The target is protein-glutamate methylesterase from Pseudomonadota, possibly a single domain of it.

Target sequence: MKDRIFVIGASLSGIDALCDLVSKLPAGFPAPIFVAQHVAPHSPGMLPYLLSNAGPLPAIHPKTAELFEPGAIYVAPPDRHMLLERGYIRLSHGPRENLARPAIDPLFRSAAIAYGSAAGWFSLDN

Starting nanobody (numbered sequentially, as is the target): QVQLVETGGGLVQPGGSLRLSCTASGFSISDYVMTWYRQAPGKQRELVAVIMSSGKSTNYTDSVRGRFTISRDNTKNMVYLQMNSLKPEDTAVYYCNVIDTDSWGQGTQVTVSS

This is the structural model for those sequences.
Amino acid sequence: MKDRIFVIGASLSGIDALCDLVSKLPAGFPAPIFVAQHVAPHSPGMLPYLLSNAGPLPAIHPKTAELFEPGAIYVAPPDRHMLLERGYIRLSHGPRENLARPAIDPLFRSAAIAYGSAAGWFSLDN
Amino acid sequence: QVQLVETGGGLVQPGGSLRLSCTASGFSISDYVMTWYRQAPGKQRELVAVIMSSGKSTNYTDSVRGRFTISRDNTKNMVYLQMNSLKPEDTAVYYCNVIDTDSWGQGTQVTVSS
């Protein structure tokens, strides 16, 4: 169904499991994947590099107002919340949640509002 | 608290070898992706090598592939970088870190010079 999305929250200790998960996805996976991870605001932002190397799907830090597509992985950039609207991504300098930006809750909350039952959810920690 | 300490740097001639060590305290590295970065004077810090938490998968920047080997010993809470066939362009301060963190130790100086 073209309206499905998948949303993943990960801690720093969950990155290995996240890489393992994306390595098992087929090329041309029929939905977009959105990832938020608690990272330091000045971190190098290496998660898209790791995910692109681990599996067949391209991973990027999106621009605000970016239209998203199936078969790509969108990773919240450092020091921004990633929020989902129907069909596009909004990046926000909104308040830190649990002393973090990005945080998992703003992504999950916006995905729930925009996509409801069409969203699949994963939380990866060790 | 949490600390990563890099050792093993030194002065070496071109073609030589060094083995860097990274000792972690205050947390277990076994759950984390570990990295080596380097920073030459006047340049930005650059990725050198990555090792996944299990140790089964590694990756390297192109300029060191085939010459450097990252490894880990989770029981000793240590990460290593074996550097062979060293070149003057490998001269830098080398840093160990957990991936995507922004807290850096003092690093260890590697100087490759004839």

All structures and binding effects described here are computed, and none has been measured.

## Variant 1

Q: The starting nanobody has no reliable pose, so its Tyr32 (CDR1) and Ser53 (CDR2) have no assignable partners. What does p.Tyr32Trp/p.Ser53Trp do?

A: The pair is predicted to impair binding, and the starting design remains the incumbent. The placement is still uncertain, so contacts cannot explain the result.

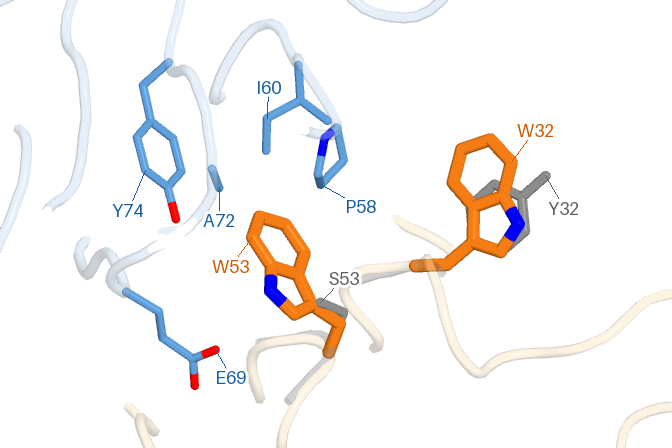
Binder p.Tyr32Trp/p.Ser53Trp near target Pro58, Ile60 and Tyr74, with the old binder overlaid on the new pose, old side chains gray, new ones orange and target residues blue. In every panel, a dashed line is a polar contact in that particular model; the discussion ignores those that don't recur across predictions.

## Variant 2

Q: Binder Ser53 still has no defined partner. How does p.Ser53Ala fare?

A: Predicted affinity is higher, and this becomes the incumbent. A credible pose appears, with the Ala53 backbone hydrogen-bonded to target Asp16. A small nonpolar side chain may help CDR2 settle against that helix.

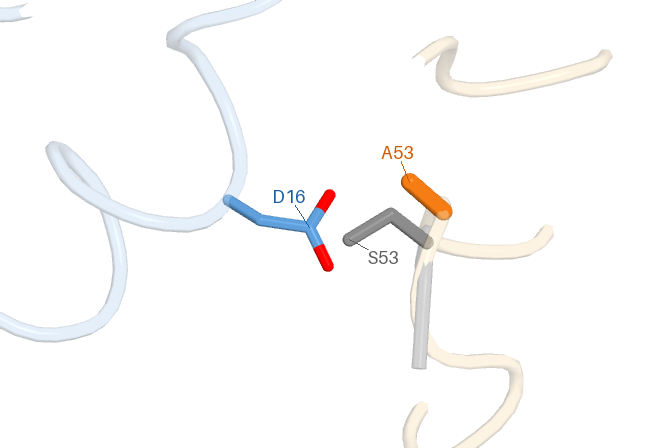
Binder p.Ser53Ala beside target Asp16.

## Variant 3

Q: In CDR1, Asp31 lies against target Asn126 and hydrogen-bonds to it. What happens with the uncharged amide of p.Asp31Asn?

A: Predicted binding is about the same, so the incumbent stays. Asn31 only grazes target Leu12, Ser13 and Asn126, suggesting that the lost bond contributes little.

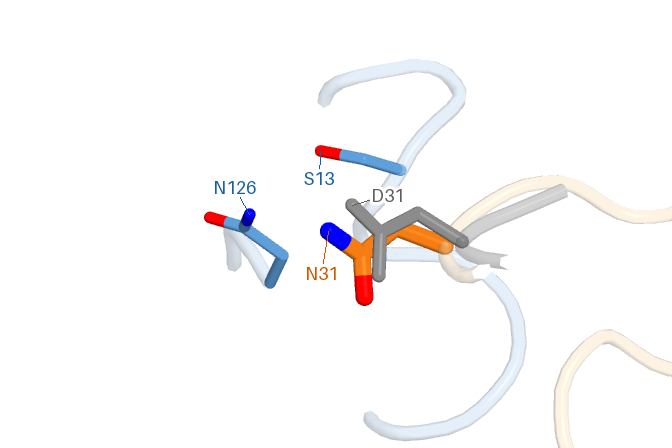
Binder p.Asp31Asn with target Ser13 and Asn126.

## Variant 4

Q: Met52 in CDR2 rests against target Asp16 and Cys19, while Thr101 in CDR3 brushes target Leu12, Ala40, Ser43 and Pro44. What follows from p.Met52Leu/p.Thr101Ser?

A: The modelled interaction gets weaker, and both mutations are dropped. Leu52 keeps Asp16 but loses Cys19, and Ser101 only brushes Pro44. Binder Asp100 gains hydrogen bonds to target Ser43, while binder Asp31 leaves target Asn126. Branched leucine may lack methionine's reach, though this variant cannot separate the mutations.

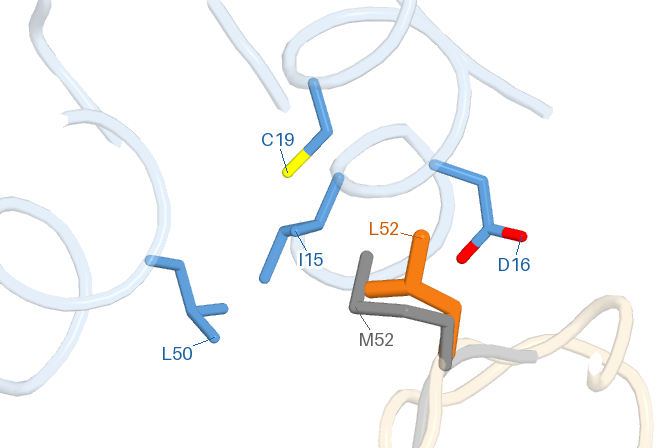
Binder p.Met52Leu with target Ile15, Asp16, Cys19 and Leu50.

## Variant 5

Q: Ser28 in CDR1 makes no persistent contact with the target. What is the effect of p.Ser28Thr?

A: Predicted affinity hardly moves, and the incumbent is unchanged. Thr28 also stays clear of the target, so its extra methyl probably has nothing to meet.

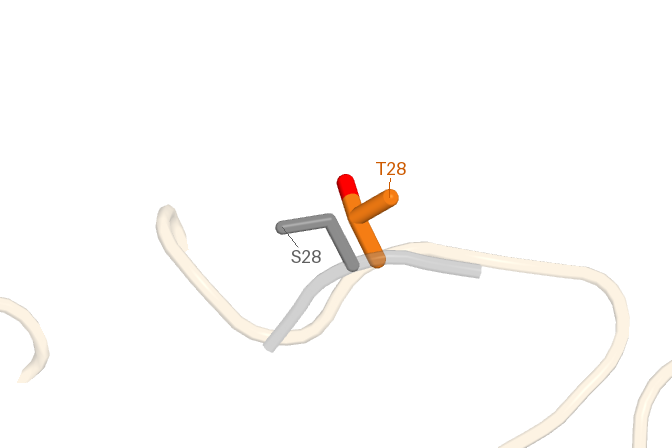
Binder p.Ser28Thr, with no target residue close enough to draw.

## Variant 6

Q: Binder Tyr32 leans on target Leu12 and Ser13, and the Ala53 backbone bonds to target Asp16. How does p.Tyr32Thr/p.Ala53Ser compare?

A: It brings a large predicted loss and is discarded. The pose becomes unreliable again. Removing the aromatic ring may contribute, but the starting design already lacked a clear pose with Ser53, so Thr32 cannot be singled out.

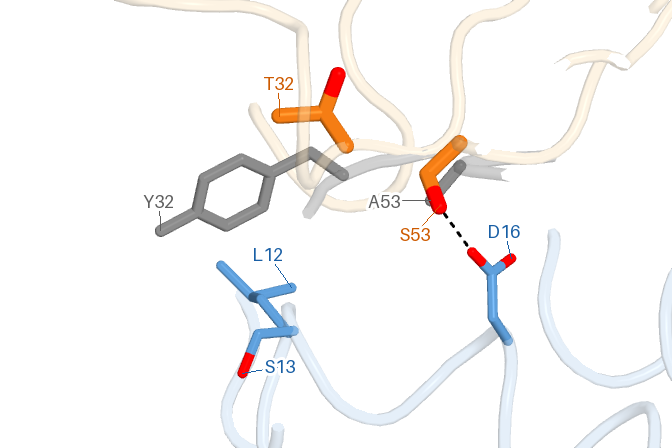
Binder p.Tyr32Thr/p.Ala53Ser with target Leu12, Ser13 and Asp16.

## Variant 7

Q: Val50 in CDR2 makes only glancing contact with target Tyr49 and Leu50. What does p.Val50Tyr change?

A: It is predicted to improve binding and becomes the incumbent. Tyr50 sits against both residues and hydrogen-bonds to target Asn53. Binder Val33 also gains target Leu50, although binder Asn59 loses target Tyr49. The ring probably fills space along this helix that valine leaves empty, while placing its hydroxyl beside a polar partner.

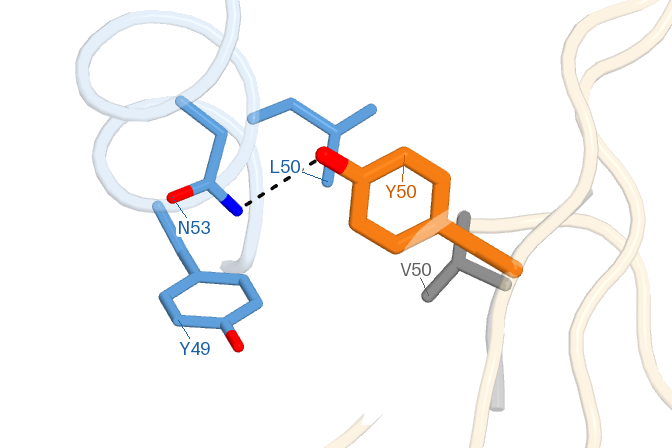
Binder p.Val50Tyr with target Tyr49, Leu50 and Asn53.

## Variant 8

Q: Binder Thr101 now skims target Leu12, Ser43 and Pro44. What does p.Thr101Ser do alone?

A: The modelled interaction is essentially unchanged, and Thr101 stays. Ser101 skims only Pro44, and binder Asp100 again gains hydrogen bonds to target Ser43. This points to Leu52 as the likelier cause of the loss in variant 4, although the background differs.

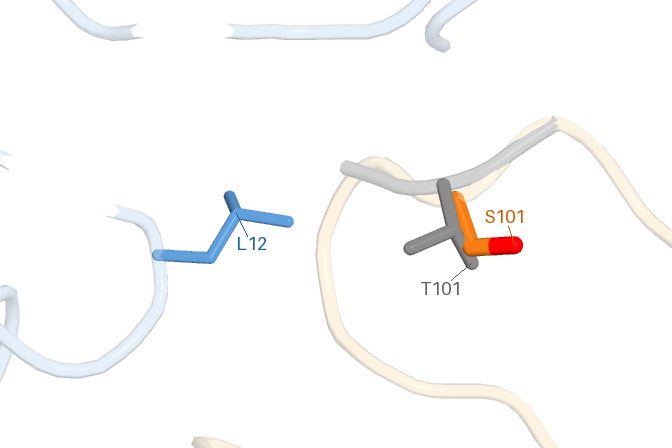
Binder p.Thr101Ser near target Leu12.

## Variant 9

Q: Asp102 in CDR3 contacts target Ala40 and His42 and hydrogen-bonds to the His42 backbone. How does the longer acid of p.Asp102Glu fare?

A: There is no clear predicted change, so it is not adopted. Glu102 keeps those contacts and adds a bond to the His42 side chain. Losses elsewhere may offset this: binder framework Leu47 leaves target Met46, and binder Asp100 loses its bond to the target Leu47 backbone.

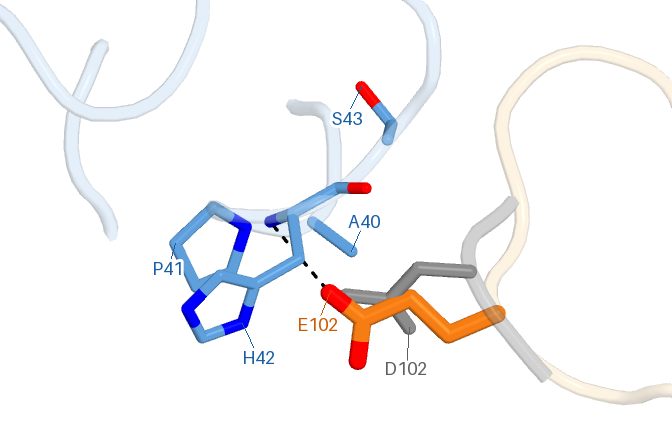
Binder p.Asp102Glu with target Ala40, Pro41, His42 and Ser43.

## Variant 10

Q: Binder Ala53 meets target Asp16 through a backbone hydrogen bond. What comes of p.Ala53Ile?

A: Predicted affinity is lower, and Ala53 is retained. Ile53 keeps the bond and presses against target Ser13 and Asp16, but binder Tyr32 loses Ser13 and binder Val33 loses target Leu50. The bulkier branch seems to displace neighbouring contacts.

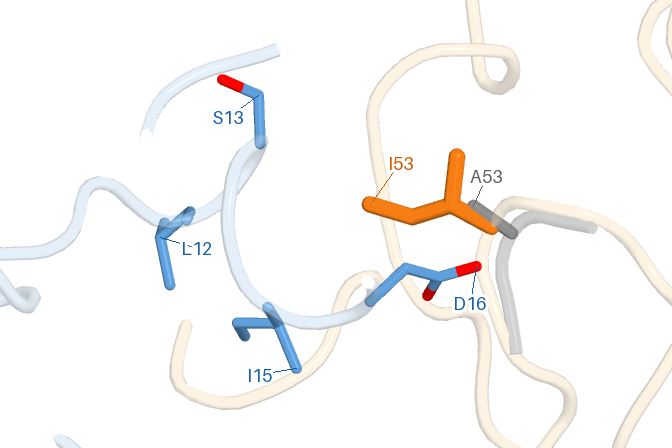
Binder p.Ala53Ile with target Leu12, Ser13, Ile15 and Asp16.

## Variant 11

Q: Asp100 in CDR3 lies against target Ser43, Gly45 and Met46, hydrogen-bonding to the backbone of Gly45, Met46 and Leu47. What about p.Asp100Glu?

A: Predicted binding holds level, and the incumbent stands. Glu100 preserves these interactions, reaches target Val39 and bonds to Ser43. Either carboxylate can apparently accept hydrogen bonds from the backbone amides where this helix begins.

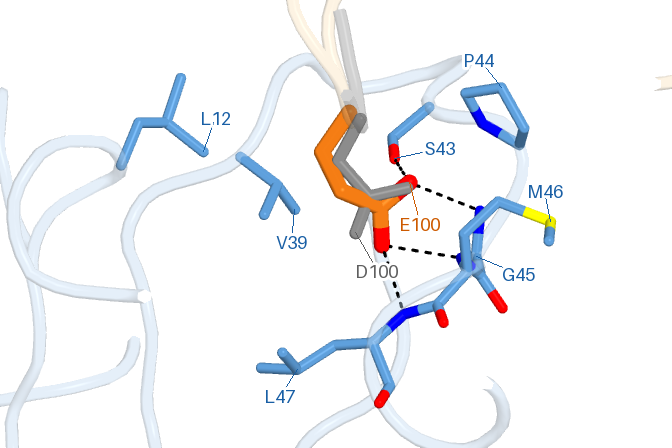
Binder p.Asp100Glu with target Val39, Ser43, Gly45, Met46 and Leu47.

## Variant 12

Q: Binder Asp31 hydrogen-bonds to target Asn126. How does p.Asp31Glu, which keeps the charge, compare?

A: Neither a gain nor a loss is predicted, and Asp31 stays. Glu31 gives up the bond and lightly touches target Leu12, Ser13 and Asn126. As with asparagine, the bond appears dispensable.

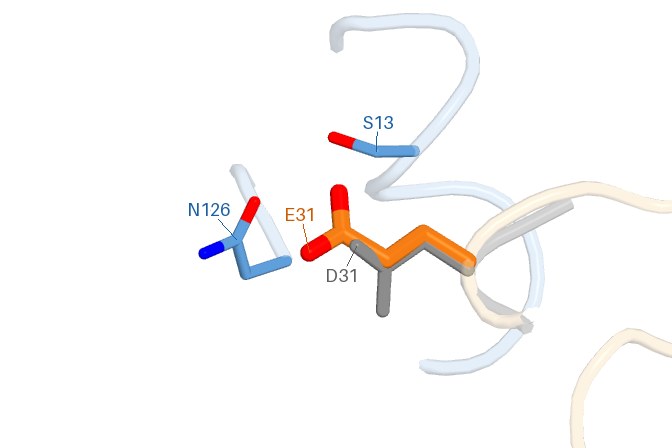
Binder p.Asp31Glu with target Ser13 and Asn126.

## Variant 13

Q: Val33 in CDR1 nestles against target Ile15 and Leu50. What results from the similarly shaped threonine of p.Val33Thr?

A: The mutation is predicted to impair binding and is set aside. Thr33 makes only faint contact with target Ile15, Asp16 and Leu50. Exchanging a methyl for a hydroxyl probably suits this hydrophobic patch poorly.

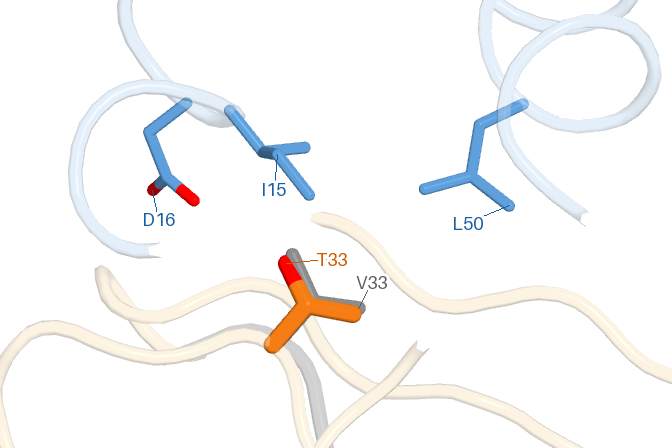
Binder p.Val33Thr with target Ile15, Asp16 and Leu50.

## Variant 14

Q: Binder Tyr50 contacts target Tyr49 and Leu50 and bonds to Asn53, while Ile99 in CDR3 rests on target Met46 and Leu50. What does p.Tyr50Phe/p.Ile99Ala do?

A: The modelled interaction gets much weaker, so neither mutation is kept. Phe50 retains its ring contacts and adds Met46 but cannot bond to Asn53, and Ala99 reaches only Met46. Binder Val33 and Met52 lose target Leu50 and Ile15, respectively, despite gains elsewhere. The missing hydroxyl, the reduced hydrophobic bulk or both could be responsible.

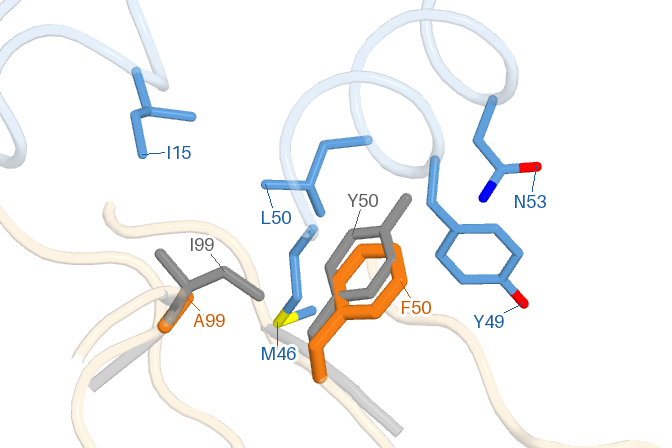
Binder p.Tyr50Phe/p.Ile99Ala with target Met46, Tyr49, Leu50 and Asn53.

## Variant 15

Q: Binder Asp31 bonds to target Asn126, and binder Ile99 touches target Met46 and Leu50. What is the effect of p.Asp31Lys/p.Ile99Phe?

A: The result is a predicted gain, and both mutations enter the incumbent. Lys31 lies against Asn126 without the bond, and Phe99 spans target Met46, Leu47 and Leu50. Binder Met52 picks up target Leu50 as binder Val33 releases it, and binder Asp100 and Asp102 lose bonds to the backbone of target Leu47 and His42, respectively. Fuller hydrophobic packing is a plausible cause, given the earlier tolerance at position 31, but neither mutation is tested alone.

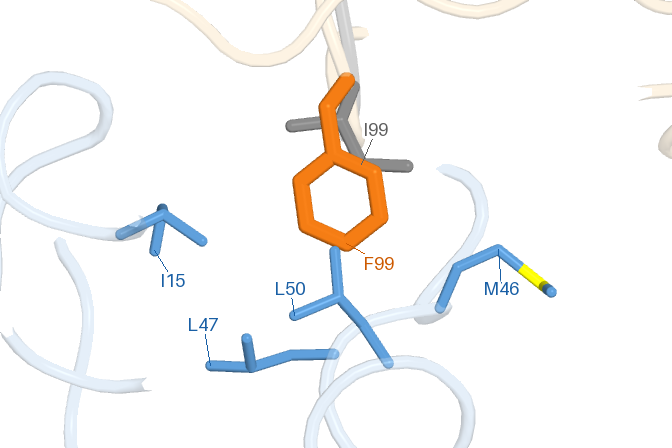
Binder p.Ile99Phe with target Ile15, Met46, Leu47 and Leu50.

## Variant 16

Q: Binder Asp100 now touches target Gly45 and hydrogen-bonds to the Gly45 and Met46 backbone. What happens with p.Asp100Tyr?

A: Predicted affinity is far lower, and Asp100 remains. Tyr100 contacts target Gln37, Val39, Gly45 and Leu47 and forms a backbone-to-backbone bond with Ala40. However, the bonds to Gly45 and Met46 vanish, and binder Met52 loses target Leu50. Added surface apparently cannot replace a carboxylate capping the helix.

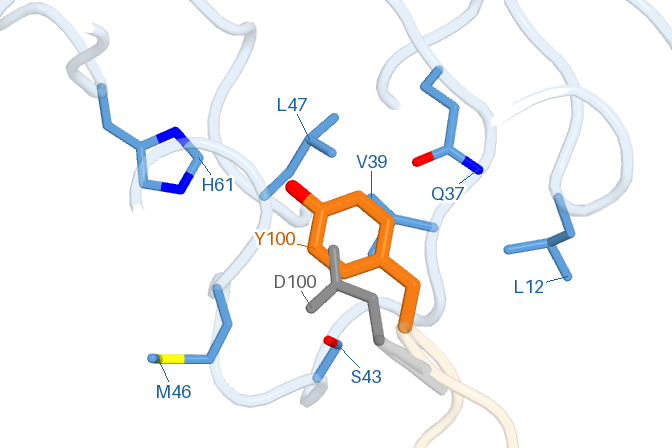
Binder p.Asp100Tyr with target Gln37, Val39, Met46 and Leu47.

## Variant 17

Q: Binder Asp102 rests against target His42. How does the charge reversal p.Asp102Arg fare?

A: A loss is predicted, and the incumbent holds. Arg102 touches target His42 and Pro44 and bonds to the His42 backbone, so contacts alone do not explain it. Since glutamate was tolerated earlier, this site may prefer a negative charge.

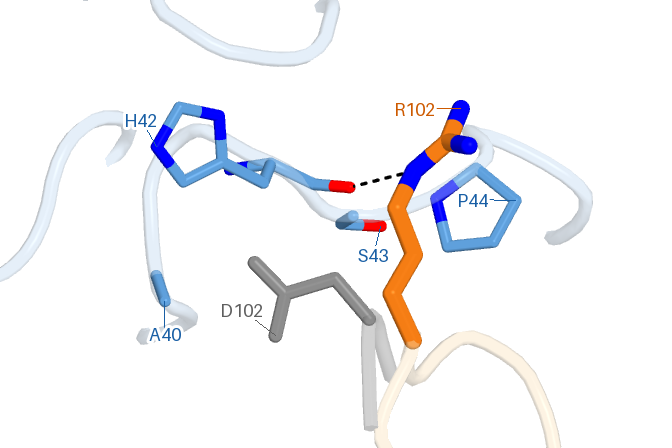
Binder p.Asp102Arg with target Ala40, His42, Ser43 and Pro44.

## Variant 18

Q: Binder Phe99 sits among target Met46, Leu47 and Leu50. What follows when p.Phe99Tyr adds a hydroxyl?

A: It is predicted to impair binding severely, so Phe99 stays. Tyr99 keeps those contacts, adds target Leu12 and Ile15, and hydrogen-bonds to Gln37 and the Leu47 backbone, while binder Met52 loses target Leu50. The richer contacts do not account for the drop; burying the hydroxyl may cost more than its bonds repay.

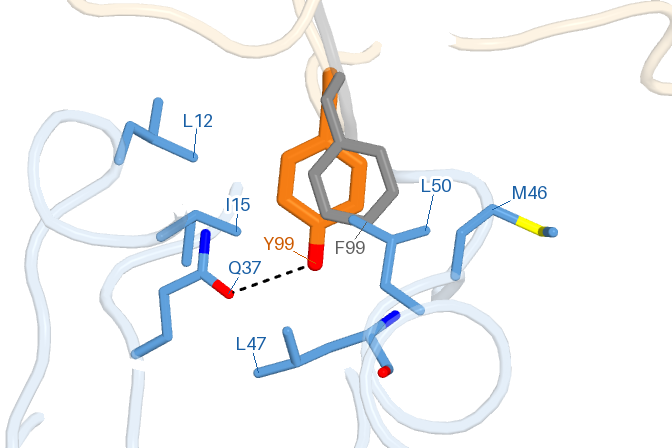
Binder p.Phe99Tyr with target Leu12, Ile15, Gln37, Met46, Leu47 and Leu50.

## What the target wants

The best design is variant 15, carrying p.Asp31Lys/p.Val50Tyr/p.Ser53Ala/p.Ile99Phe. Its predicted binding is far stronger than that of the start, although the modelled interface is only moderately certain.

Final nanobody: QVQLVETGGGLVQPGGSLRLSCTASGFSISKYVMTWYRQAPGKQRELVAYIMASGKSTNYTDSVRGRFTISRDNTKNMVYLQMNSLKPEDTAVYYCNVFDTDSWGQGTQVTVSS

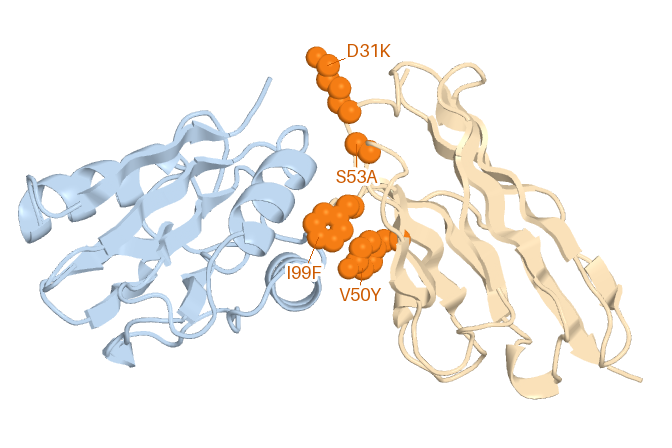
The final complex, with the target pale blue, the binder pale orange and side chains that differ from the start as orange spheres.

The predictions favor nonpolar side chains over target Ile15, Met46, Leu47 and Leu50, supplied by binder Val33, Phe99 and probably Met52, which also reaches target Cys19. They favor tyrosine at binder position 50, beside target Tyr49 and Asn53, and alanine at 53, where the binder backbone at 53 and 54 bonds to target Asp16. Acids suit binder position 100, facing the target Gly45 and Met46 backbone, and 102, beside target His42.

Binder Tyr32 covers target Leu12 and Ser13, and framework Leu47 and Trp104 meet target Met46 and Pro44, respectively, but none is varied alone. Binder positions 28, 31 and 101 appear tolerant of the changes tried.

On the binder, the predictions argue against a hydroxyl at 33 or 99, serine or isoleucine at 53, tyrosine at 100 and arginine at 102. Throughout, they favor matching each site's size and polarity over simply adding contacts.